Engineer: The site on cellulose synthase subunit D from Novosphingobium mixes nonpolar side chains with charged groups and exposed loop backbone. How does a binder cover the greasy parts while satisfying polar groups that would otherwise bond to water? Our starting point is a 92-residue minibinder.

The target is: MKMQAFPQARQNAGEVGVGGLALLALSTAAEVCEGVPEEQARGFFHAIGKRMGALEPLEGVNDASVLRARINAFWQALDWGEVDLAVGKDSIIVEHRDLPNNIAADSEGHWAMMLLAVLEGAYDGWFRVLGSGPALTTTAQWKGNTVELRHGR

The starting binder is: GLKEFVKELIELLESEGFSKEVVDFVEDLAKKYADEYPDDNDSFQTKLQILFKVRKKVKAQAKKDPKNKKALEEAADVIWLEVMYLMEKISQ

Predicted complex (target, then binder):
């Protein structure tokens, strides 16, 4: 049973069940976003993303196809979509597609902002493990239903 | 060969606007590590190994040289982007 964006669904969404984790996650995002300035909320979710990414440590990866495969396997295991990664002259560009729909349909945008910051944290953490230093930054933005993330100068 | 590779690395750093002091430091390291291989052993794997060694020493120098710390960290990150680029070439 999925949690729906529209509460009038006839499912057992109000009972204890499979949708409880999604409701908890959305409620947590809303409480944080409404309870502190945006910069603090983003920093909190960024730290969460870094913690999540650390579950796939990526240390010692020196092959771009292996890198892509391991990142995609991590997100696939979470049901958080799929990723294209392109190494350019001045930056690494990530396109992350098919992120969770039902939570991303959050009417006040709390989940969408949280997800953006979580992804920034996860990718930033991975690039740091791969050797990126303090002169490079990680920034992400929604492009429709896709997140475009840039790591670079 | 590896002499050309070192020249290309130095030209990259110059184009990015690093000071002569930083560029010369990187050049000395790159030449030192390139000399560990025959000049015609210039595979992407050999170049990658050279860049790993150079970047490690540049990062170490940044910790010991507060005056140039920021510039050396920036140079190490330019080198790291080149490492990522070579990793892409190896995978093709």
């Amino acid at each position: 049973m999925k949690m729906q964006a529209f509460p009038q669904a006839r499912q057992n969404a109000g009972e204890v069940g499979v949708g409880g984790l999604a409701l908890l996650a959305l409620s947590t995002a809303a409480e944080v976003c409404e309870g502190v300035p945006e910069e603090q909320a983003r920093g909190f979710f960024h730290a969460i993303g870094k913690r999540m990414g650390a579950l796939e440590p990526l240390e010692g990866v020196n092959d771009a196809s292996v890198l892509r495969a391991r990142i995609n396997a991590f997100w696939q295991a979470l049901d958080w979509g799929e990723v294209d990664l392109a190494v350019g002259k001045d930056s690494i560009i990530v396109e992350h597609r098919d992120l969770p729909n039902n939570i991303a349909a959050d009417s006040e945008g709390h989940w969408a902002m949280m997800l953006l910051a979580v992804l920034e944290g996860a990718y930033d953490g991975w690039f740091r493990v791969l050797g990126s230093g303090p002169a490079l930054t990680t920034t992400a933005q929604w492009k429709g239903n896709t997140v475009e993330l840039r790591h670079g100068r | 060969g590896l002499k050309e590779f070192v020249k290309e690395l130095i030209e990259l750093l110059e184009s990015e606007g690093f000071s002569k002091e930083v560029v010369d430091f990187v050049e000395d390291l790159a030449k030192k590590y390139a000399d560990e291989y025959p000049d015609d052993n210039d595979s992407f794997q050999t170049k990658l190994q050279i860049l790993f060694k150079v970047r490690k020493k540049v990062k170490a120098q940044a910790k010991k040289d507060p005056k140039n710390k920021k510039a050396l960290e920036e140079a190490a990150d330019v080198i790291w982007l080149e490492v990522m680029y070579l990793m892409e070439k190896i995978s093709q």

Analyst: It meets the site mainly through helix 4, with help from helices 1 and 3. All structures and binding effects here are computed rather than measured. Each trial is compared with the template, the best design up to that point.

Engineer: Does Asp77Arg, in the binder's helix 4, make it bind more tightly or more loosely?

Analyst: Far more loosely, by prediction. Asp77 hydrogen-bonds to the backbone of target Gly133 and Ala135 and rests against Leu136. With arginine, the binder has no reliable placement. A short carboxylate probably suits this loop in a way that a long, positive side chain cannot.

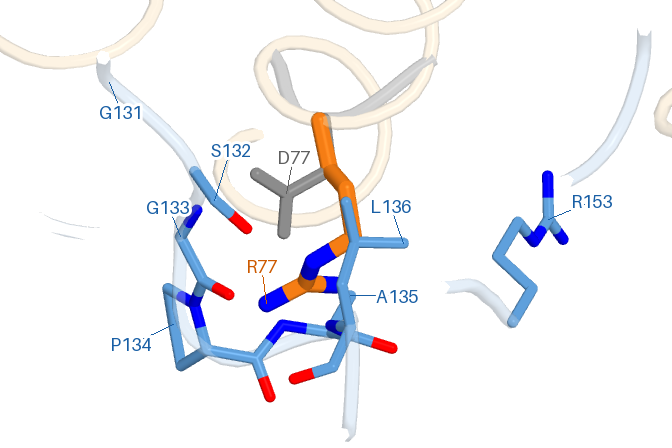
Asp77Arg laid onto the template's pose by target Gly133, Ala135 and Leu136, with the old side chain gray, the new one orange and target residues blue. Only one of the repeated predictions is pictured each time, with dashes for its possible hydrogen bonds; the description keeps to bonds found in a majority of the models.

Engineer: Do Met87Arg and Ser91Tyr, near the end of helix 4, leave binding unchanged?

Analyst: No, predicted binding goes down. Met87 lies against target Asn62 and Asp63, whereas arginine hydrogen-bonds to Asn62 but leaves Asp63. Binder Ser91 only grazes target Asp63, Ala64 and Ser65, and tyrosine settles on Asp63. Either substitution could be responsible, and neither is kept.

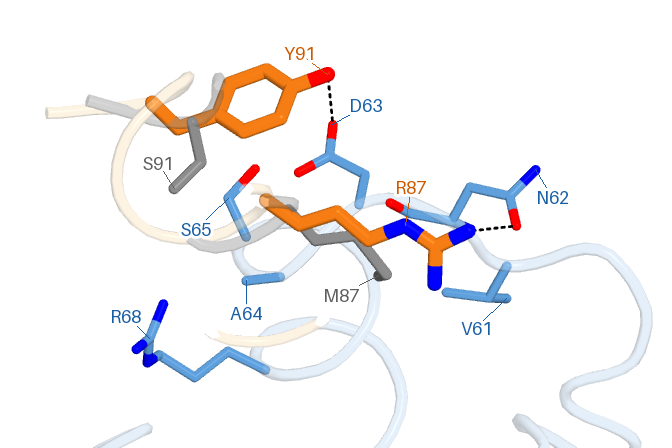
Met87Arg and Ser91Tyr beside target Asn62, Asp63, Ala64 and Ser65.

Engineer: Would Leu48Ile in helix 3, with Trp80Phe in helix 4, make the binder better?

Analyst: Probably, yes. The prediction improves, and this becomes the template. Phe80 keeps tryptophan's contacts with target Ile92, Leu130, Gly131, Ser132 and Leu136, giving up Phe127, His151 and a hydrogen bond to the Leu130 backbone. Ile48 brushes target Asn62, where leucine had no lasting contact.

Elsewhere, binder Met87 gains a backbone-to-backbone hydrogen bond with target Ala64, binder Ser91 settles on Ala64 and Ser65, and binder Val78 leaves target Arg153. The smaller ring may let the helix seat better, but neither substitution is tested alone.

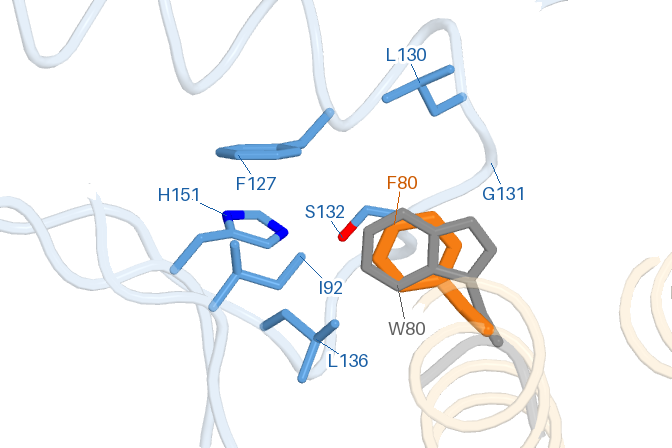
Trp80Phe among target Ile92, Phe127, Leu130, Leu136 and His151.

Engineer: How would you describe the impact of Glu16Asp, in helix 1, together with Ser91Phe?

Analyst: Negative, the prediction suggests. Asp16 keeps the salt bridge to target Arg153 and avoids the like charge of Asp90. Phe91 adds target Asp63 to serine's contacts, and binder Leu81 reaches the target's own Ser91. However, binder Met87 loses its backbone bond to target Ala64, which may outweigh those gains.

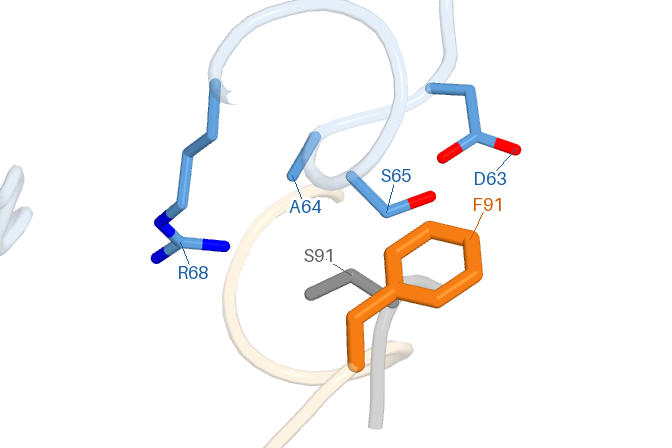
Ser91Phe beside target Asp63, Ala64 and Ser65.

Engineer: Tell me whether binding rises after Asp77Thr and Met84Val.

Analyst: No, it is predicted to fall steeply. The template's Asp77 bonds to the target loop, and its Met84 lies against target Val87, Ile92 and Leu130. The variant has no dependable pose to inspect. Both replacements branch close to the backbone, which helices tend to disfavor, and they remove a charge at 77 and reach at 84.

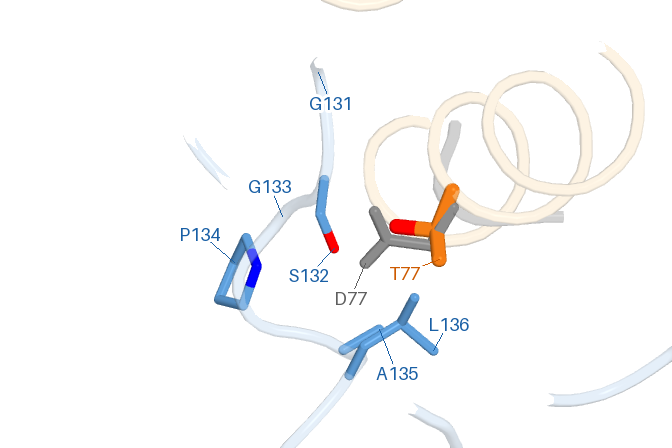
Asp77Thr at the target loop from Gly131 to Leu136.

Engineer: Is binding tighter or looser with Met84Phe and Ser91Tyr?

Analyst: Much looser, as modelled. Rigid rings replace a flexible methionine on the nonpolar patch and a small serine against target Ala64 and Ser65. Crowding is plausible at either place, though the complex is too uncertain to show it.

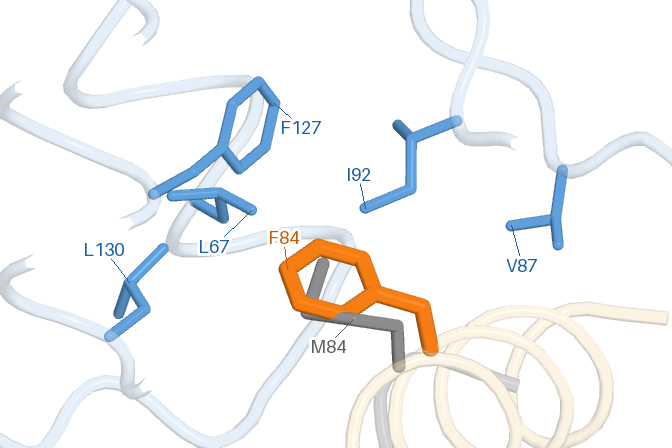
Met84Phe near target Val87, Ile92, Phe127 and Leu130.

Engineer: Do Leu81Tyr and Met84Val leave binding where it is?

Analyst: No, computed binding drops sharply. Binder Leu81 normally touches target Asp90 and Leu136, a helical turn from Met84, but no convincing arrangement emerges for the variant. Enlarging one side chain while shortening its neighbor may spoil the fit of this face.

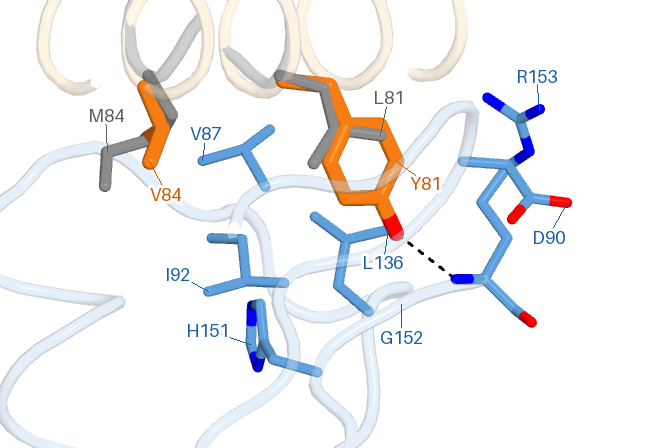
Leu81Tyr and Met84Val near target Val87, Asp90, Ile92 and Leu136.

Engineer: Would Met87Tyr with Ser91Ile improve the binder?

Analyst: Probably not; the prediction is far worse. Met87 lies along target Val61, Asn62 and Asp63, with binder Ser91 close by on Ala64 and Ser65. The new residues cannot be placed with confidence, so it is only an inference that they are too bulky for this stretch.

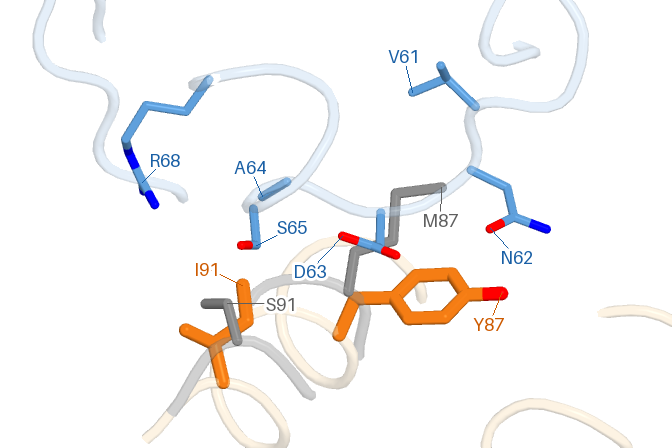
Met87Tyr and Ser91Ile along target Val61 to Ser65.

Engineer: What is the impact of Ser91Leu alone?

Analyst: Strongly negative, by prediction. Leucine touches target Ala64 and Ser65 as serine does, but the backbone bond between binder Met87 and target Ala64 disappears. Binder Leu81 gains contact with target Ser91, and binder Glu88 bonds to the backbone of target Val87, without making up the difference. The Phe91 variant loses the same Ala64 bond, suggesting that bulk here props the helix end away.

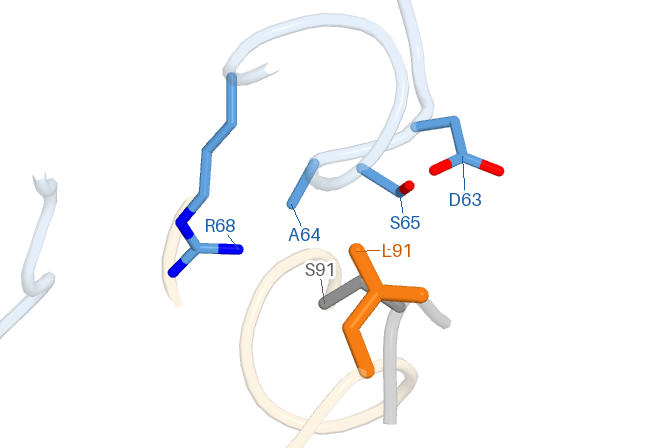
Ser91Leu against target Ala64 and Ser65.

Engineer: Does binding rise after Leu81Lys?

Analyst: No, it is expected to fall a long way. Leucine sits against target Asp90 and Leu136, and although lysine could in principle pair with Asp90, the variant finds no trustworthy pose. Nonpolar cover for Leu136 probably matters more, and burying a charge is costly.

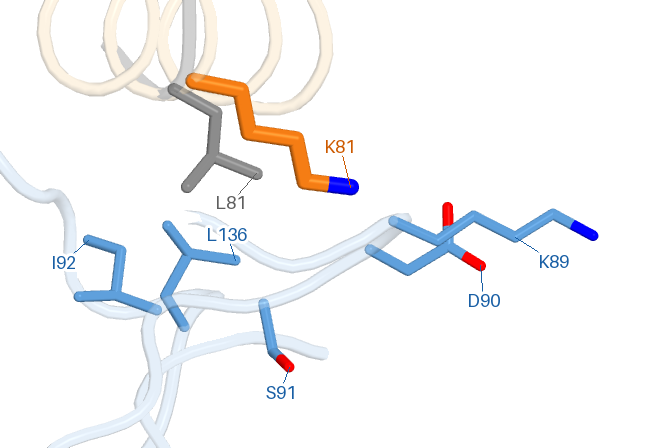
Leu81Lys near target Lys89, Asp90 and Leu136.

Engineer: Does the Ile48Gln variant hold the target more tightly or more loosely than the template?

Analyst: Far more tightly, in the prediction, and it becomes the new template. Isoleucine only skims target Asn62, whereas glutamine hydrogen-bonds to its backbone. Binder Glu88 also gains contact with target Ala64. A flexible amide seems well suited to this exposed loop, offering a polar partner that neither leucine nor isoleucine can supply.

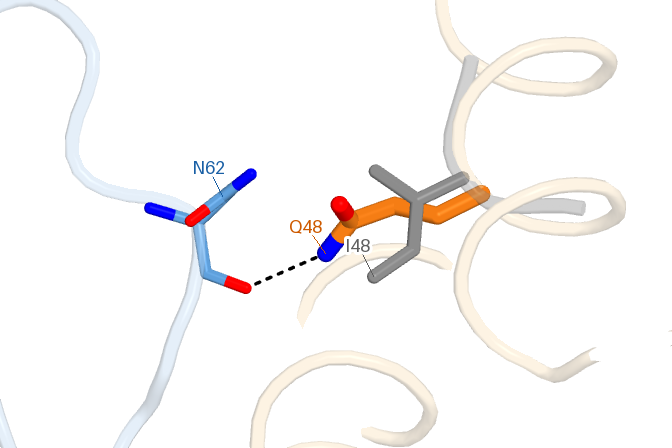
Ile48Gln beside target Asn62.

Engineer: Is binding unchanged by Met87Leu and Glu88Trp?

Analyst: No, modelled binding goes down greatly. Met87 spans target Val61 through Ala64, plus Leu67, while leucine keeps only Asn62 and loses the backbone bond. Trp88 bonds to the backbone of target Leu85 and touches Ala86 and Val87, but gives up glutamate's salt bridge to Arg68. Binder Gln48 loses its hydrogen bond too, and binder Ile90 and Ser91 lose contacts, so the hold on this whole region appears to loosen.

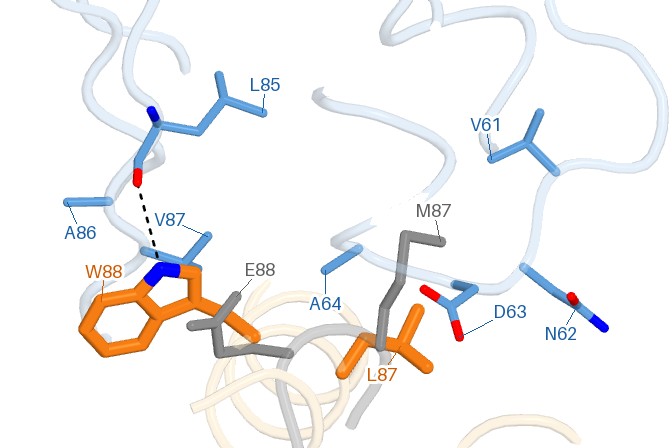
Met87Leu and Glu88Trp with target Asn62, Ala64, Leu85 and Val87.

Engineer: Would Phe52Lys in helix 3 and Tyr85Ile in helix 4 make a better binder?

Analyst: Probably, yes. Predicted binding improves, and both join the template. Phe52 has no stable target contact, while lysine hydrogen-bonds to target Asn62. Tyr85 merely brushes target Val87, while isoleucine rests on Gly88. The gain could come from the polar bond, the closer fit or both.

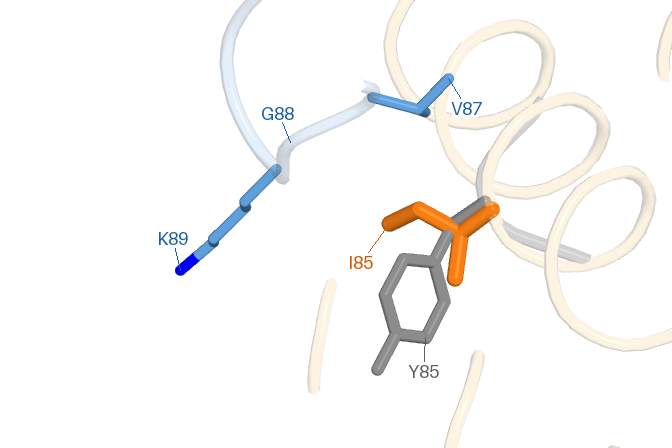
Tyr85Ile beside target Val87, Gly88 and Lys89.

Engineer: How do Lys59Gln, in helix 3, and Asp77Tyr affect binding?

Analyst: Very negatively, according to the prediction. Position 59 hardly reaches the target either way. Tyr77 bonds to the backbone of target Asp90 and touches Leu136, Gly152 and Arg153, abandoning aspartate's bonds to the Gly133, Ala135 and Leu136 backbone. Binder Glu16 also loses its salt bridge to Arg153, and binder Glu73 leaves target Pro134. Losing aspartate is the likelier cause, in line with the other variants at 77.

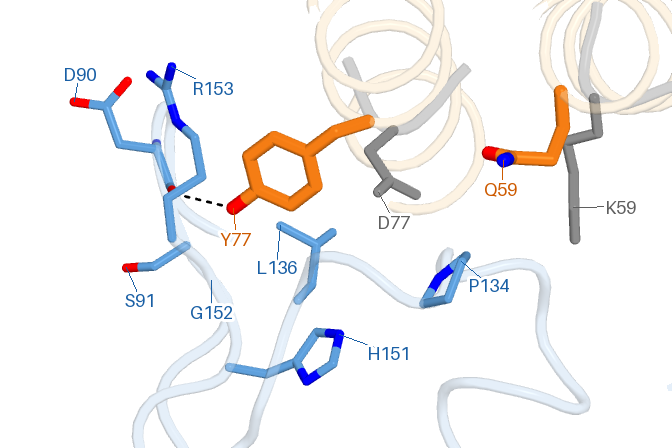
Asp77Tyr and Lys59Gln with target Asp90, Pro134, Leu136 and Arg153.

Engineer: Tell me whether binding rises after Leu12Val, in helix 1.

Analyst: No, computed binding stays about flat, so the template stands. Leucine lightly touches target Lys89, and valine makes no persistent contact. Binder Ile85 also slips off target Gly88, apparently at little cost.

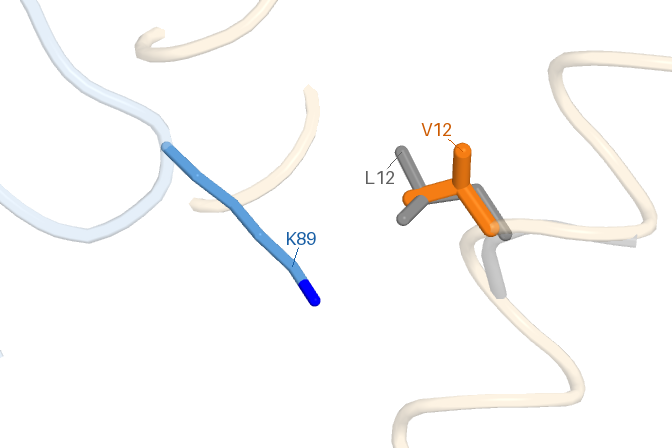
Leu12Val near target Lys89.

Engineer: Do Met87Trp and Glu88Trp tighten or loosen binding?

Analyst: They are predicted to loosen it greatly. The pose shifts, with Trp87 lying along the target's Asn62 loop and reaching Leu130, and Trp88 spreading over target residues including Leu67, Val87, Ile92 and Phe127. Both hydrogen-bond to target backbone. Yet the Arg68 salt bridge, the Ala64 backbone bond and binder Gln48's hold on Asn62 all vanish. Extra nonpolar contact seems a poor exchange for them.

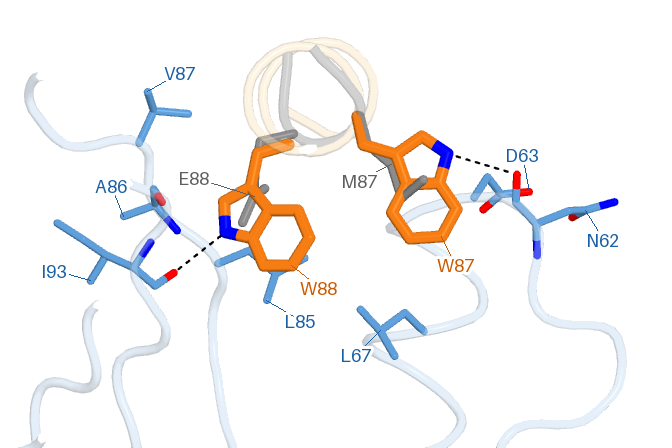
Met87Trp and Glu88Trp near target Asn62, Leu67 and Val87, with the old binder laid onto the new pose.

Engineer: Do Arg55Tyr, in helix 3, and Phe80His leave binding unchanged?

Analyst: No, expected binding falls sharply. Arg55 rests on target Gly131, which tyrosine scarcely reaches. His80 hydrogen-bonds to target Ser132 but loses phenylalanine's contacts with Ile92, Leu130 and Leu136. Binder Gln48 and Lys52 also lose their bonds to target Asn62. A polar ring probably suits this greasy patch poorly, though the substitution at 55 may contribute.

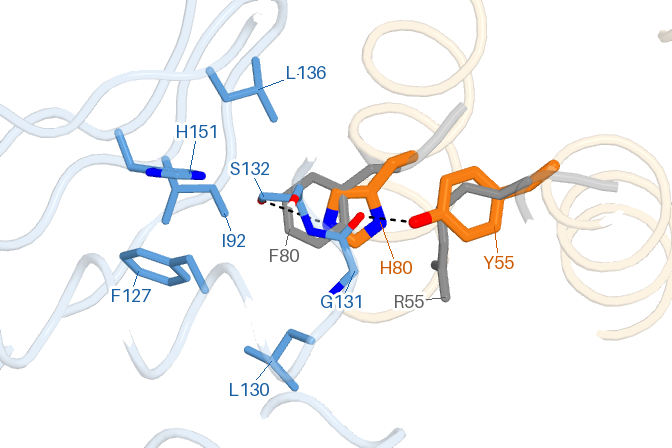
Phe80His and Arg55Tyr with target Ile92, Leu130, Gly131, Ser132 and Leu136.

Engineer: Which design comes out best overall?

Analyst: The template carrying Leu48Gln, Phe52Lys, Trp80Phe and Tyr85Ile relative to the start. It is predicted to bind far better than the starting binder, with a confidently modelled interface.

Its sequence is: GLKEFVKELIELLESEGFSKEVVDFVEDLAKKYADEYPDDNDSFQTKQQILKKVRKKVKAQAKKDPKNKKALEEAADVIFLEVMILMEKISQ

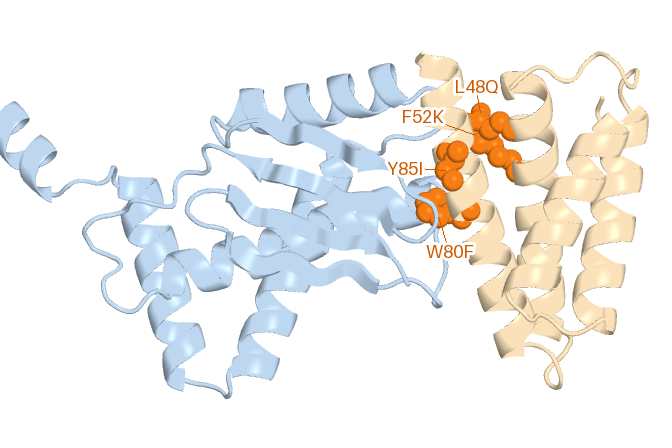
The whole final complex, with the target pale blue, the binder pale orange and side chains that differ from the start as orange spheres.

Engineer: What does this target want from a binder?

Analyst: The predictions favor a nonpolar face on helix 4 with polar anchors on either side. Binder Phe80, Leu81 and Met84 cover the patch around target Ile92, Leu130 and Leu136. On one side, the short carboxylate of binder Asp77 bonds to loop backbone. On the other, flexible Met87 follows the target's Asn62 loop, Glu88 pairs with target Arg68, and a small serine at 91 appears to let the helix sit close. From helix 3, glutamine at 48 gives the clearest single gain, while Lys52 and helix 4's Ile85 are supported only as a pair.

The predictions disfavor replacing Asp77, putting lysine at 81 or adding bulk at 91. Paired substitutions also argue, less directly, against histidine at 80 and against replacing Met84, Met87 or Glu88. Above all, they discourage larger side chains that gain surface at the expense of the polar anchors.